The target was macrophage migration inhibitory factor from the lancelet Branchiostoma. Its site was a largely helical surface rich in charged side chains, and the binder was a 119-residue nanobody. All structures, and all verdicts on whether a change strengthened, weakened or maintained binding, came from computation rather than measurement.

Target sequence: MPSFVLKTNLARSAIPKDFVTETSKLIADILGKPEGYVCVCVEAELLMSYGGTDAPCCIVNLLSIGKLGLEENKSHTAAICEHVKKHLNIPGDRLYVNFHDMARQDVGRDGTTFAR

Starting nanobody: QVQLQESGGGLVQAGGSLRLSCAASGSDFRIIFMGWYRQAPGKEREFVAAIGRDGNTSYRDSVKGRFTISRDNAKNTVYLQMNSLKPEDTAVYYCAALIDTPSSLRMYWGQGTQVTVSS

Computed backbone of the complex, before any changes:
Amino acid sequence: MPSFVLKTNLARSAIPKDFVTETSKLIADILGKPEGYVCVCVEAELLMSYGGTDAPCCIVNLLSIGKLGLEENKSHTAAICEHVKKHLNIPGDRLYVNFHDMARQDVGRDGTTFAR
Amino acid sequence: QVQLQESGGGLVQAGGSLRLSCAASGSDFRIIFMGWYRQAPGKEREFVAAIGRDGNTSYRDSVKGRFTISRDNAKNTVYLQMNSLKPEDTAVYYCAALIDTPSSLRMYWGQGTQVTVSS
Repeated sequence: MPSFVLKTNLARSAIPKDFVTETSKLIADILGKPEGYVCVCVEAELLMSYGGTDAPCCIVNLLSIGKLGLEENKSHTAAICEHVKKHLNIPGDRLYVNFHDMARQDVGRDGTTFAR
Repeated sequence: QVQLQESGGGLVQAGGSLRLSCAASGSDFRIIFMGWYRQAPGKEREFVAAIGRDGNTSYRDSVKGRFTISRDNAKNTVYLQMNSLKPEDTAVYYCAALIDTPSSLRMYWGQGTQVTVSS
């Protein structure tokens, strides 16, 4: 159940056509989870600022049942920052990654939760 | 085409030490981080330790103070010195690296090396 949401003030045309699919693969890779459970959303053309300017920036929210933690999130941040720089040309000091470690009972899919 | 080759696993008694090595080879790549993961039978693969391009290290809490990760940039090689080994450290240890190439940014994995700690 990884859910990755990226909010940016970039124009839609600045988002590569393969960004969503490449992000899905990366998130599956770094969390060690099946890609079939990964959901990626990109919201472009938002009214945003970072540090008092409207230069390119983004906010990333990564939700996961496990595979997050104090030490793991350092590597996840490095991966996400490199990915965003490579594909969106937003430097790592103009973004935040917010990590949300979800309990199984708090995630629903297919008519039920992941709690069993 | 990047390949990771690990070595150094084996059987050791509790309290003993092992040193794992992993070398990355290929052309036209940049390592973002390298590290070690492990998987015991019936359990999920778990993070052990990593070292980034800036030299910053990170460790799973249960190995901190016992394991030390280091690298030799000239050889694109990472090492895991494992001291004061415990039976719960028994697992297959996988070298992993996040590798940037002109065409992709992906995790690469070695084949794994067995570490067995007997009591």

Numbering ran sequentially along each chain, without an antibody scheme. In the starting design, which served as the first lead, the nanobody's framework met target Lys67, Glu71 and Glu72. CDR1 and CDR2 reached target Glu71, Ser75 and Glu82, while CDR3 spanned from target Glu22, Lys25 and Asp29 across to His83 and Lys86.

The first candidate, p.Arg53Trp in CDR2, ranked far worse than the start. Arg53 had formed a salt bridge with target Glu82, and with tryptophan the nanobody could not be placed reliably. The lost charge, the added bulk or both may have been responsible.

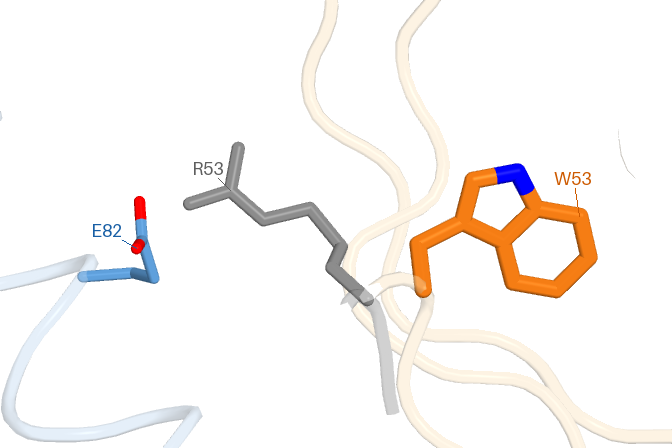
The p.Arg53Trp variant laid onto the earlier pose near target Glu82, with the old side chain gray, the new one orange and the target's residues blue. In every panel, a dashed line is a polar contact in that particular model; the text counts only contacts that most of the models share.

Also in CDR2, p.Ser58Lys was predicted to bind far worse. Ser58 had rested against target Glu71. Lysine might seem a natural partner for that acid, but no dependable complex emerged, perhaps because a long side chain did not fit there.

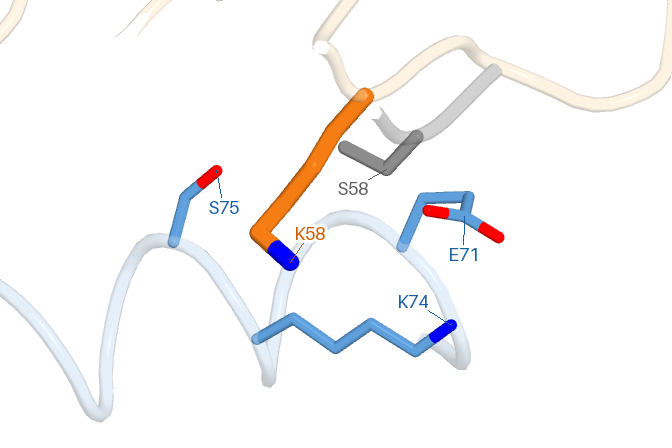
The p.Ser58Lys change beside target Glu71, Lys74 and Ser75.

The pair p.Phe33Gln + p.Leu105Ile ranked worse. Phe33 in CDR1 had lain against target Ser75, and Leu105 in CDR3 against target Glu82 and His83. The new binding geometry was uncertain, and this candidate alone could not apportion the loss.

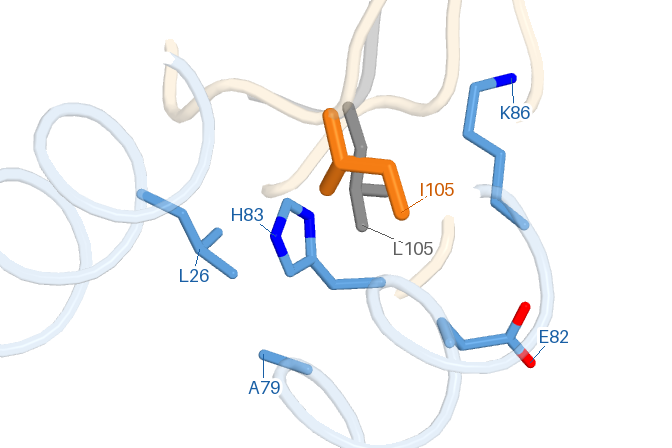
The p.Leu105Ile change among target Leu26, Ala79, Glu82, His83 and Lys86.

With p.Phe33Lys, the design ranked far worse. A flexible, charged chain replaced the ring that had covered target Ser75, and no trustworthy arrangement was found. Burying a charge against that part of the helix was plausibly costly.

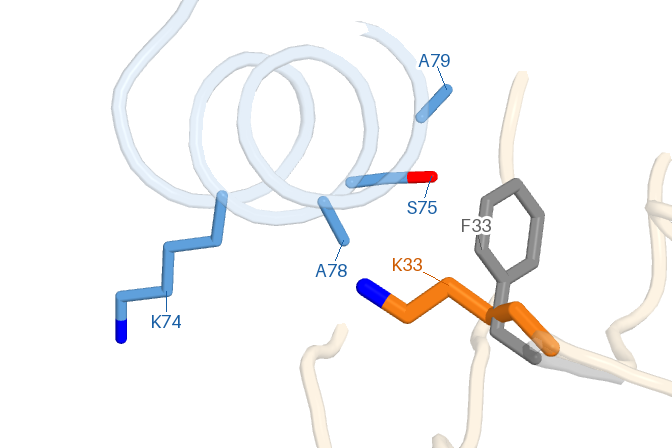
The p.Phe33Lys change near target Lys74, Ser75, Ala78 and Ala79.

At the same position, p.Phe33Ser was predicted to bind far worse, again without a reliable placement. Serine carried no charge, so the result suggested that losing the ring's broad surface against target Ser75 was damaging in itself.

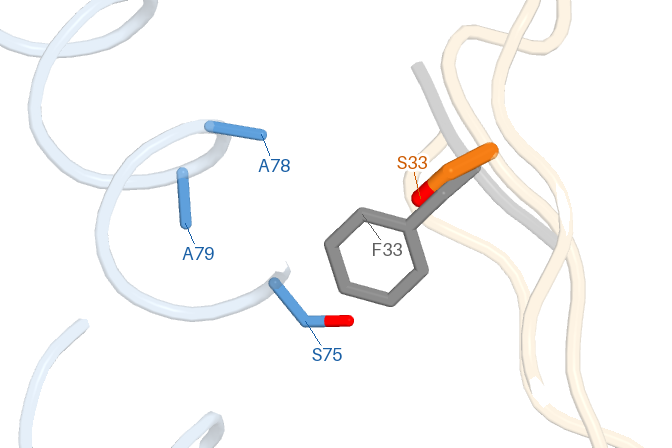
The p.Phe33Ser variant overlaid on the earlier pose, with target Ser75, Ala78 and Ala79.

In CDR3, p.Ser104Gly ranked worse. Ser104 had only grazed target Lys86, and the glycine variant's position on the target was unresolved. So faint a contact did not explain the loss, though extra loop flexibility might have contributed.

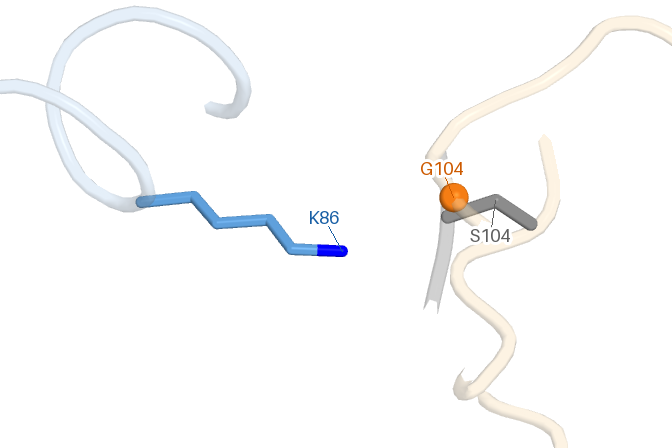
The p.Ser104Gly change next to target Lys86.

Tried alone, p.Phe33Gln ranked worse than the start, which was still the current lead. Phenylalanine's contact with target Ser75 gave way to an uncertain complex. Glutamine was therefore enough to cause a loss without the change at binder position 105, consistent with a polar chain substituting poorly for the ring.

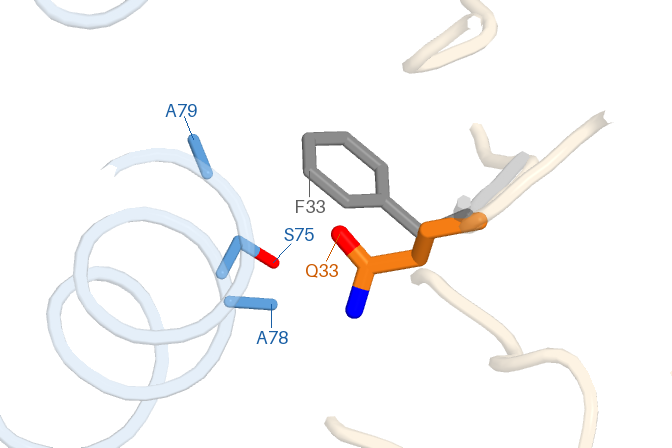
The p.Phe33Gln variant superimposed on the earlier pose, with target Ser75, Ala78 and Ala79.

The candidate p.Phe33Tyr + p.Pro102Gly ranked better and became the current lead. Tyr33 kept an aromatic ring against target Ser75. In CDR3, Pro102 had hardly reached target Lys86, whereas Gly102 made a backbone hydrogen bond to it, and the one from binder Thr101 disappeared. Glycine may have let the loop present its backbone more favorably, but neither change was tested alone.

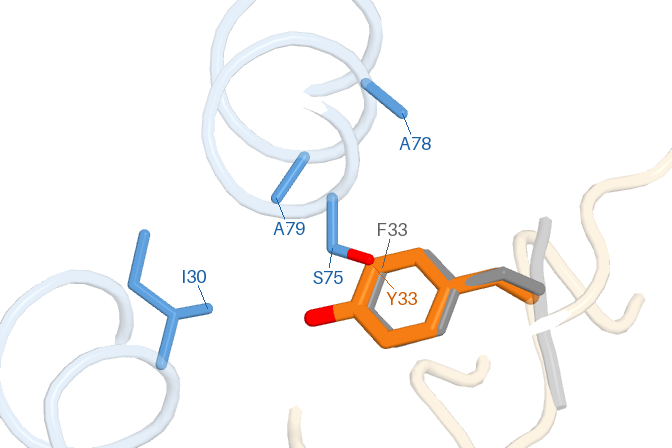
The p.Phe33Tyr change with target Ile30, Ser75, Ala78 and Ala79.

Built on that lead, p.Tyr33Leu + p.Arg53His was predicted to bind worse. Leu33 touched target Ala78 as well as Ser75, while His53 lacked even the marginal contact Arg53 then had with target Glu82. Binder Lys64 and Asp100 gained packing, but Arg106 lost its packing against target Asp29 and sat near the similarly charged target Lys25. That repulsion or the missing aromatic ring could have mattered; the two changes could not be separated.

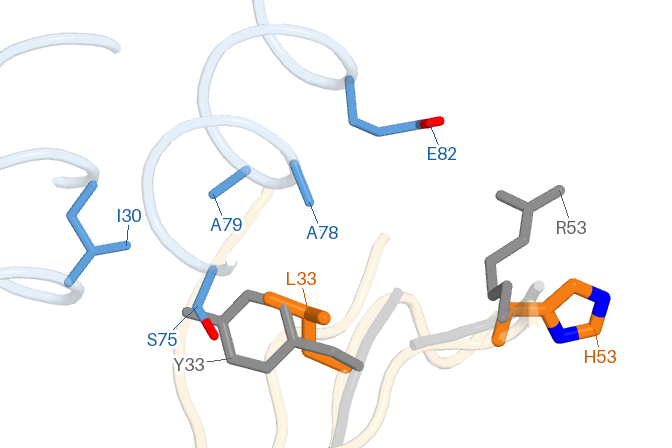
The p.Tyr33Leu + p.Arg53His changes with target Ile30, Ser75, Ala78, Ala79 and Glu82.

Next, p.Leu105Ile ranked better and joined Tyr33 and Gly102 in the current lead. Leucine had nestled against target Leu26, Glu82 and His83, and isoleucine kept these neighbors while adding Lys86. Binder Asp100 also settled against target Lys86, and binder Lys64 against target Glu71. Branching closer to the backbone probably suited this patch, where the carbon stems of charged residues offered nonpolar surface.

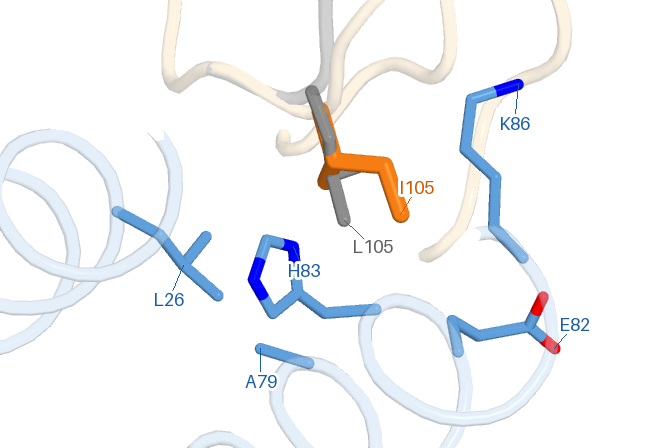
The p.Leu105Ile change surrounded by target Leu26, Ala79, Glu82, His83 and Lys86.

The CDR3 change p.Asp100Gln ranked far worse. Asp100 had lain against target Lys86 and formed a salt bridge with it, but neutral glutamine merely brushed it. Binder Ser103 gained a backbone hydrogen bond to target His87, while those from binder Gly102 to target Lys86 and binder Arg45 to target Lys67 vanished, as did the Lys64 packing. The charge pair seemed to help seat the wider interface.

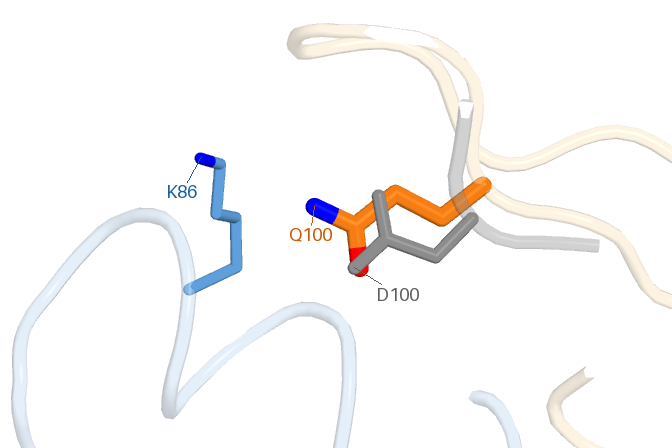
The p.Asp100Gln change beside target Lys86.

Further along CDR3, p.Arg106Glu was predicted to bind far worse. Arg106 had stretched along target Lys25 and Asp29, forming a salt bridge with the latter. The glutamate variant yielded no credible docking, plausibly because attraction to Asp29 had turned into repulsion.

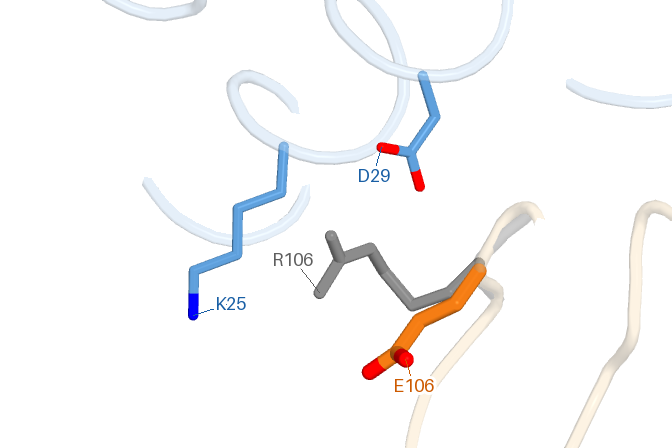
The p.Arg106Glu variant laid over the earlier pose, with target Lys25 and Asp29.

In CDR1, p.Arg30Lys ranked about level with the current lead and was not kept. Arginine's salt bridge with target Glu82 dwindled to a glancing contact, and binder Lys64 lost its packing on target Glu71. This bridge apparently contributed little, at least while a positive charge stayed nearby.

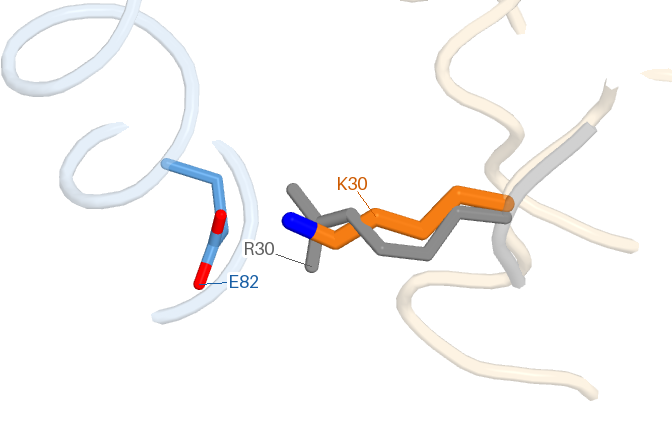
The p.Arg30Lys change near target Glu82.

The CDR2 candidate p.Gly52Phe ranked far better and took over as the current lead. Glycine had made no consistent contact, whereas phenylalanine lay across target Lys74, Ser75 and Ala78, and binder Tyr33 now reached Ala78 too. The ring likely filled empty space over the helix. The gain came even though binder Arg53 lost its salt bridge with target Glu82, and binder Lys64 lost its packing against target Glu71 while the acidic binder Asp61 came close to that glutamate.

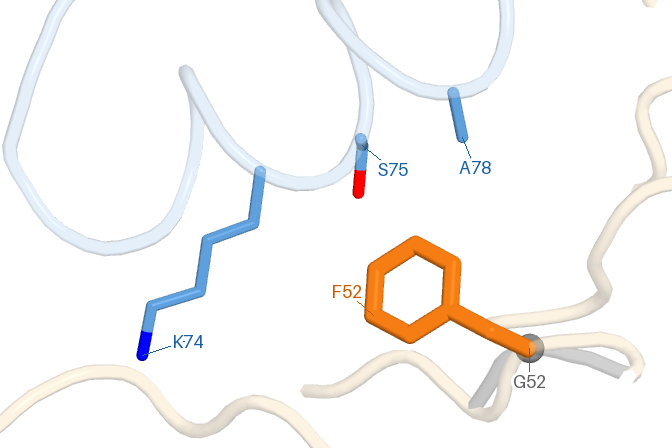
The p.Gly52Phe change with target Lys74, Ser75 and Ala78.

On that background, p.Arg106His was predicted to bind far worse. Histidine made a hydrogen bond to target Asp29 but gave up arginine's salt bridge and its packing along target Lys25 and Asp29. Together with the glutamate result, this suggested a need for both reach and positive charge.

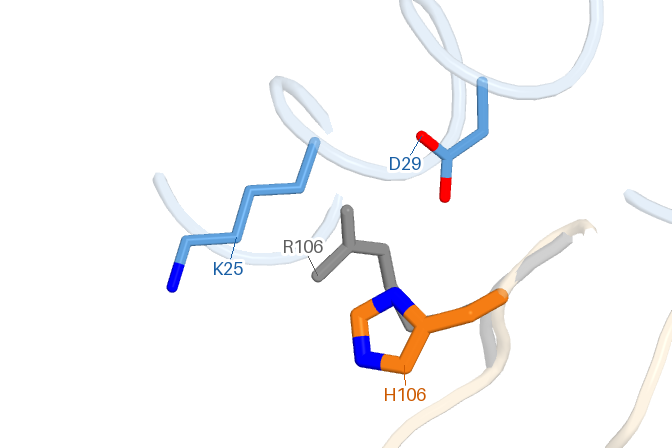
The p.Arg106His change beside target Lys25 and Asp29.

The change p.Ser58Thr ranked worse. In the current lead, Ser58 hydrogen-bonded to target Glu71, whereas threonine only leaned against it. The added methyl group may have misaligned the hydroxyl, and, as with lysine, a larger residue fared less well.

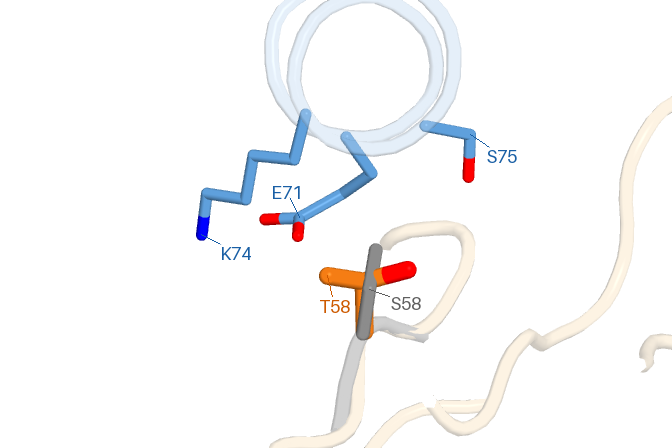
The p.Ser58Thr change near target Glu71, Lys74 and Ser75.

The best design overall carried p.Phe33Tyr + p.Gly52Phe + p.Pro102Gly + p.Leu105Ile. It ranked far better than the start, and its interface was predicted with confidence.

Final nanobody: QVQLQESGGGLVQAGGSLRLSCAASGSDFRIIYMGWYRQAPGKEREFVAAIFRDGNTSYRDSVKGRFTISRDNAKNTVYLQMNSLKPEDTAVYYCAALIDTGSSIRMYWGQGTQVTVSS

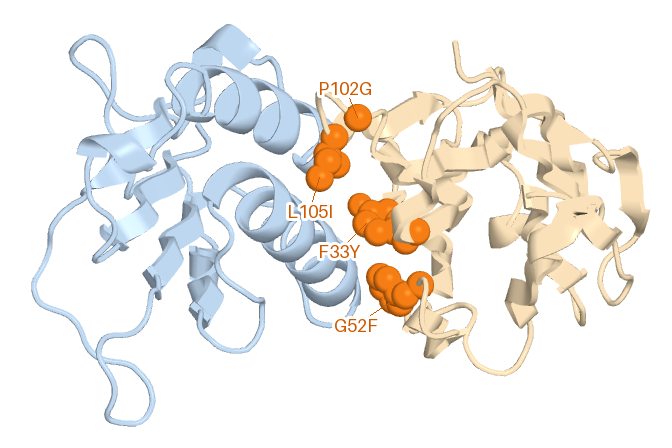
The whole final complex, with the target pale blue, the binder pale orange and the side chains that differ from the start as orange spheres.

Against this target, the predictions favored aromatic rings at binder positions 33 and 52, covering the small target residues Ser75 and Ala78, and isoleucine at 105 against target Leu26, Glu82, His83 and Lys86. They favored two CDR3 charge pairs, binder Asp100 with target Lys86 and binder Arg106 with target Asp29, along with a small hydrogen-bonding serine at 58 facing target Glu71. Glycine at binder position 102 offered its backbone to target Lys86, although its own contribution was never isolated. The salt bridges to target Glu82 appeared more dispensable. In the binder, the predictions argued against polar, nonaromatic residues at 33, tryptophan at 53, larger side chains at 58, glycine at 104, and neutralizing Asp100 or replacing the long positive side chain of Arg106.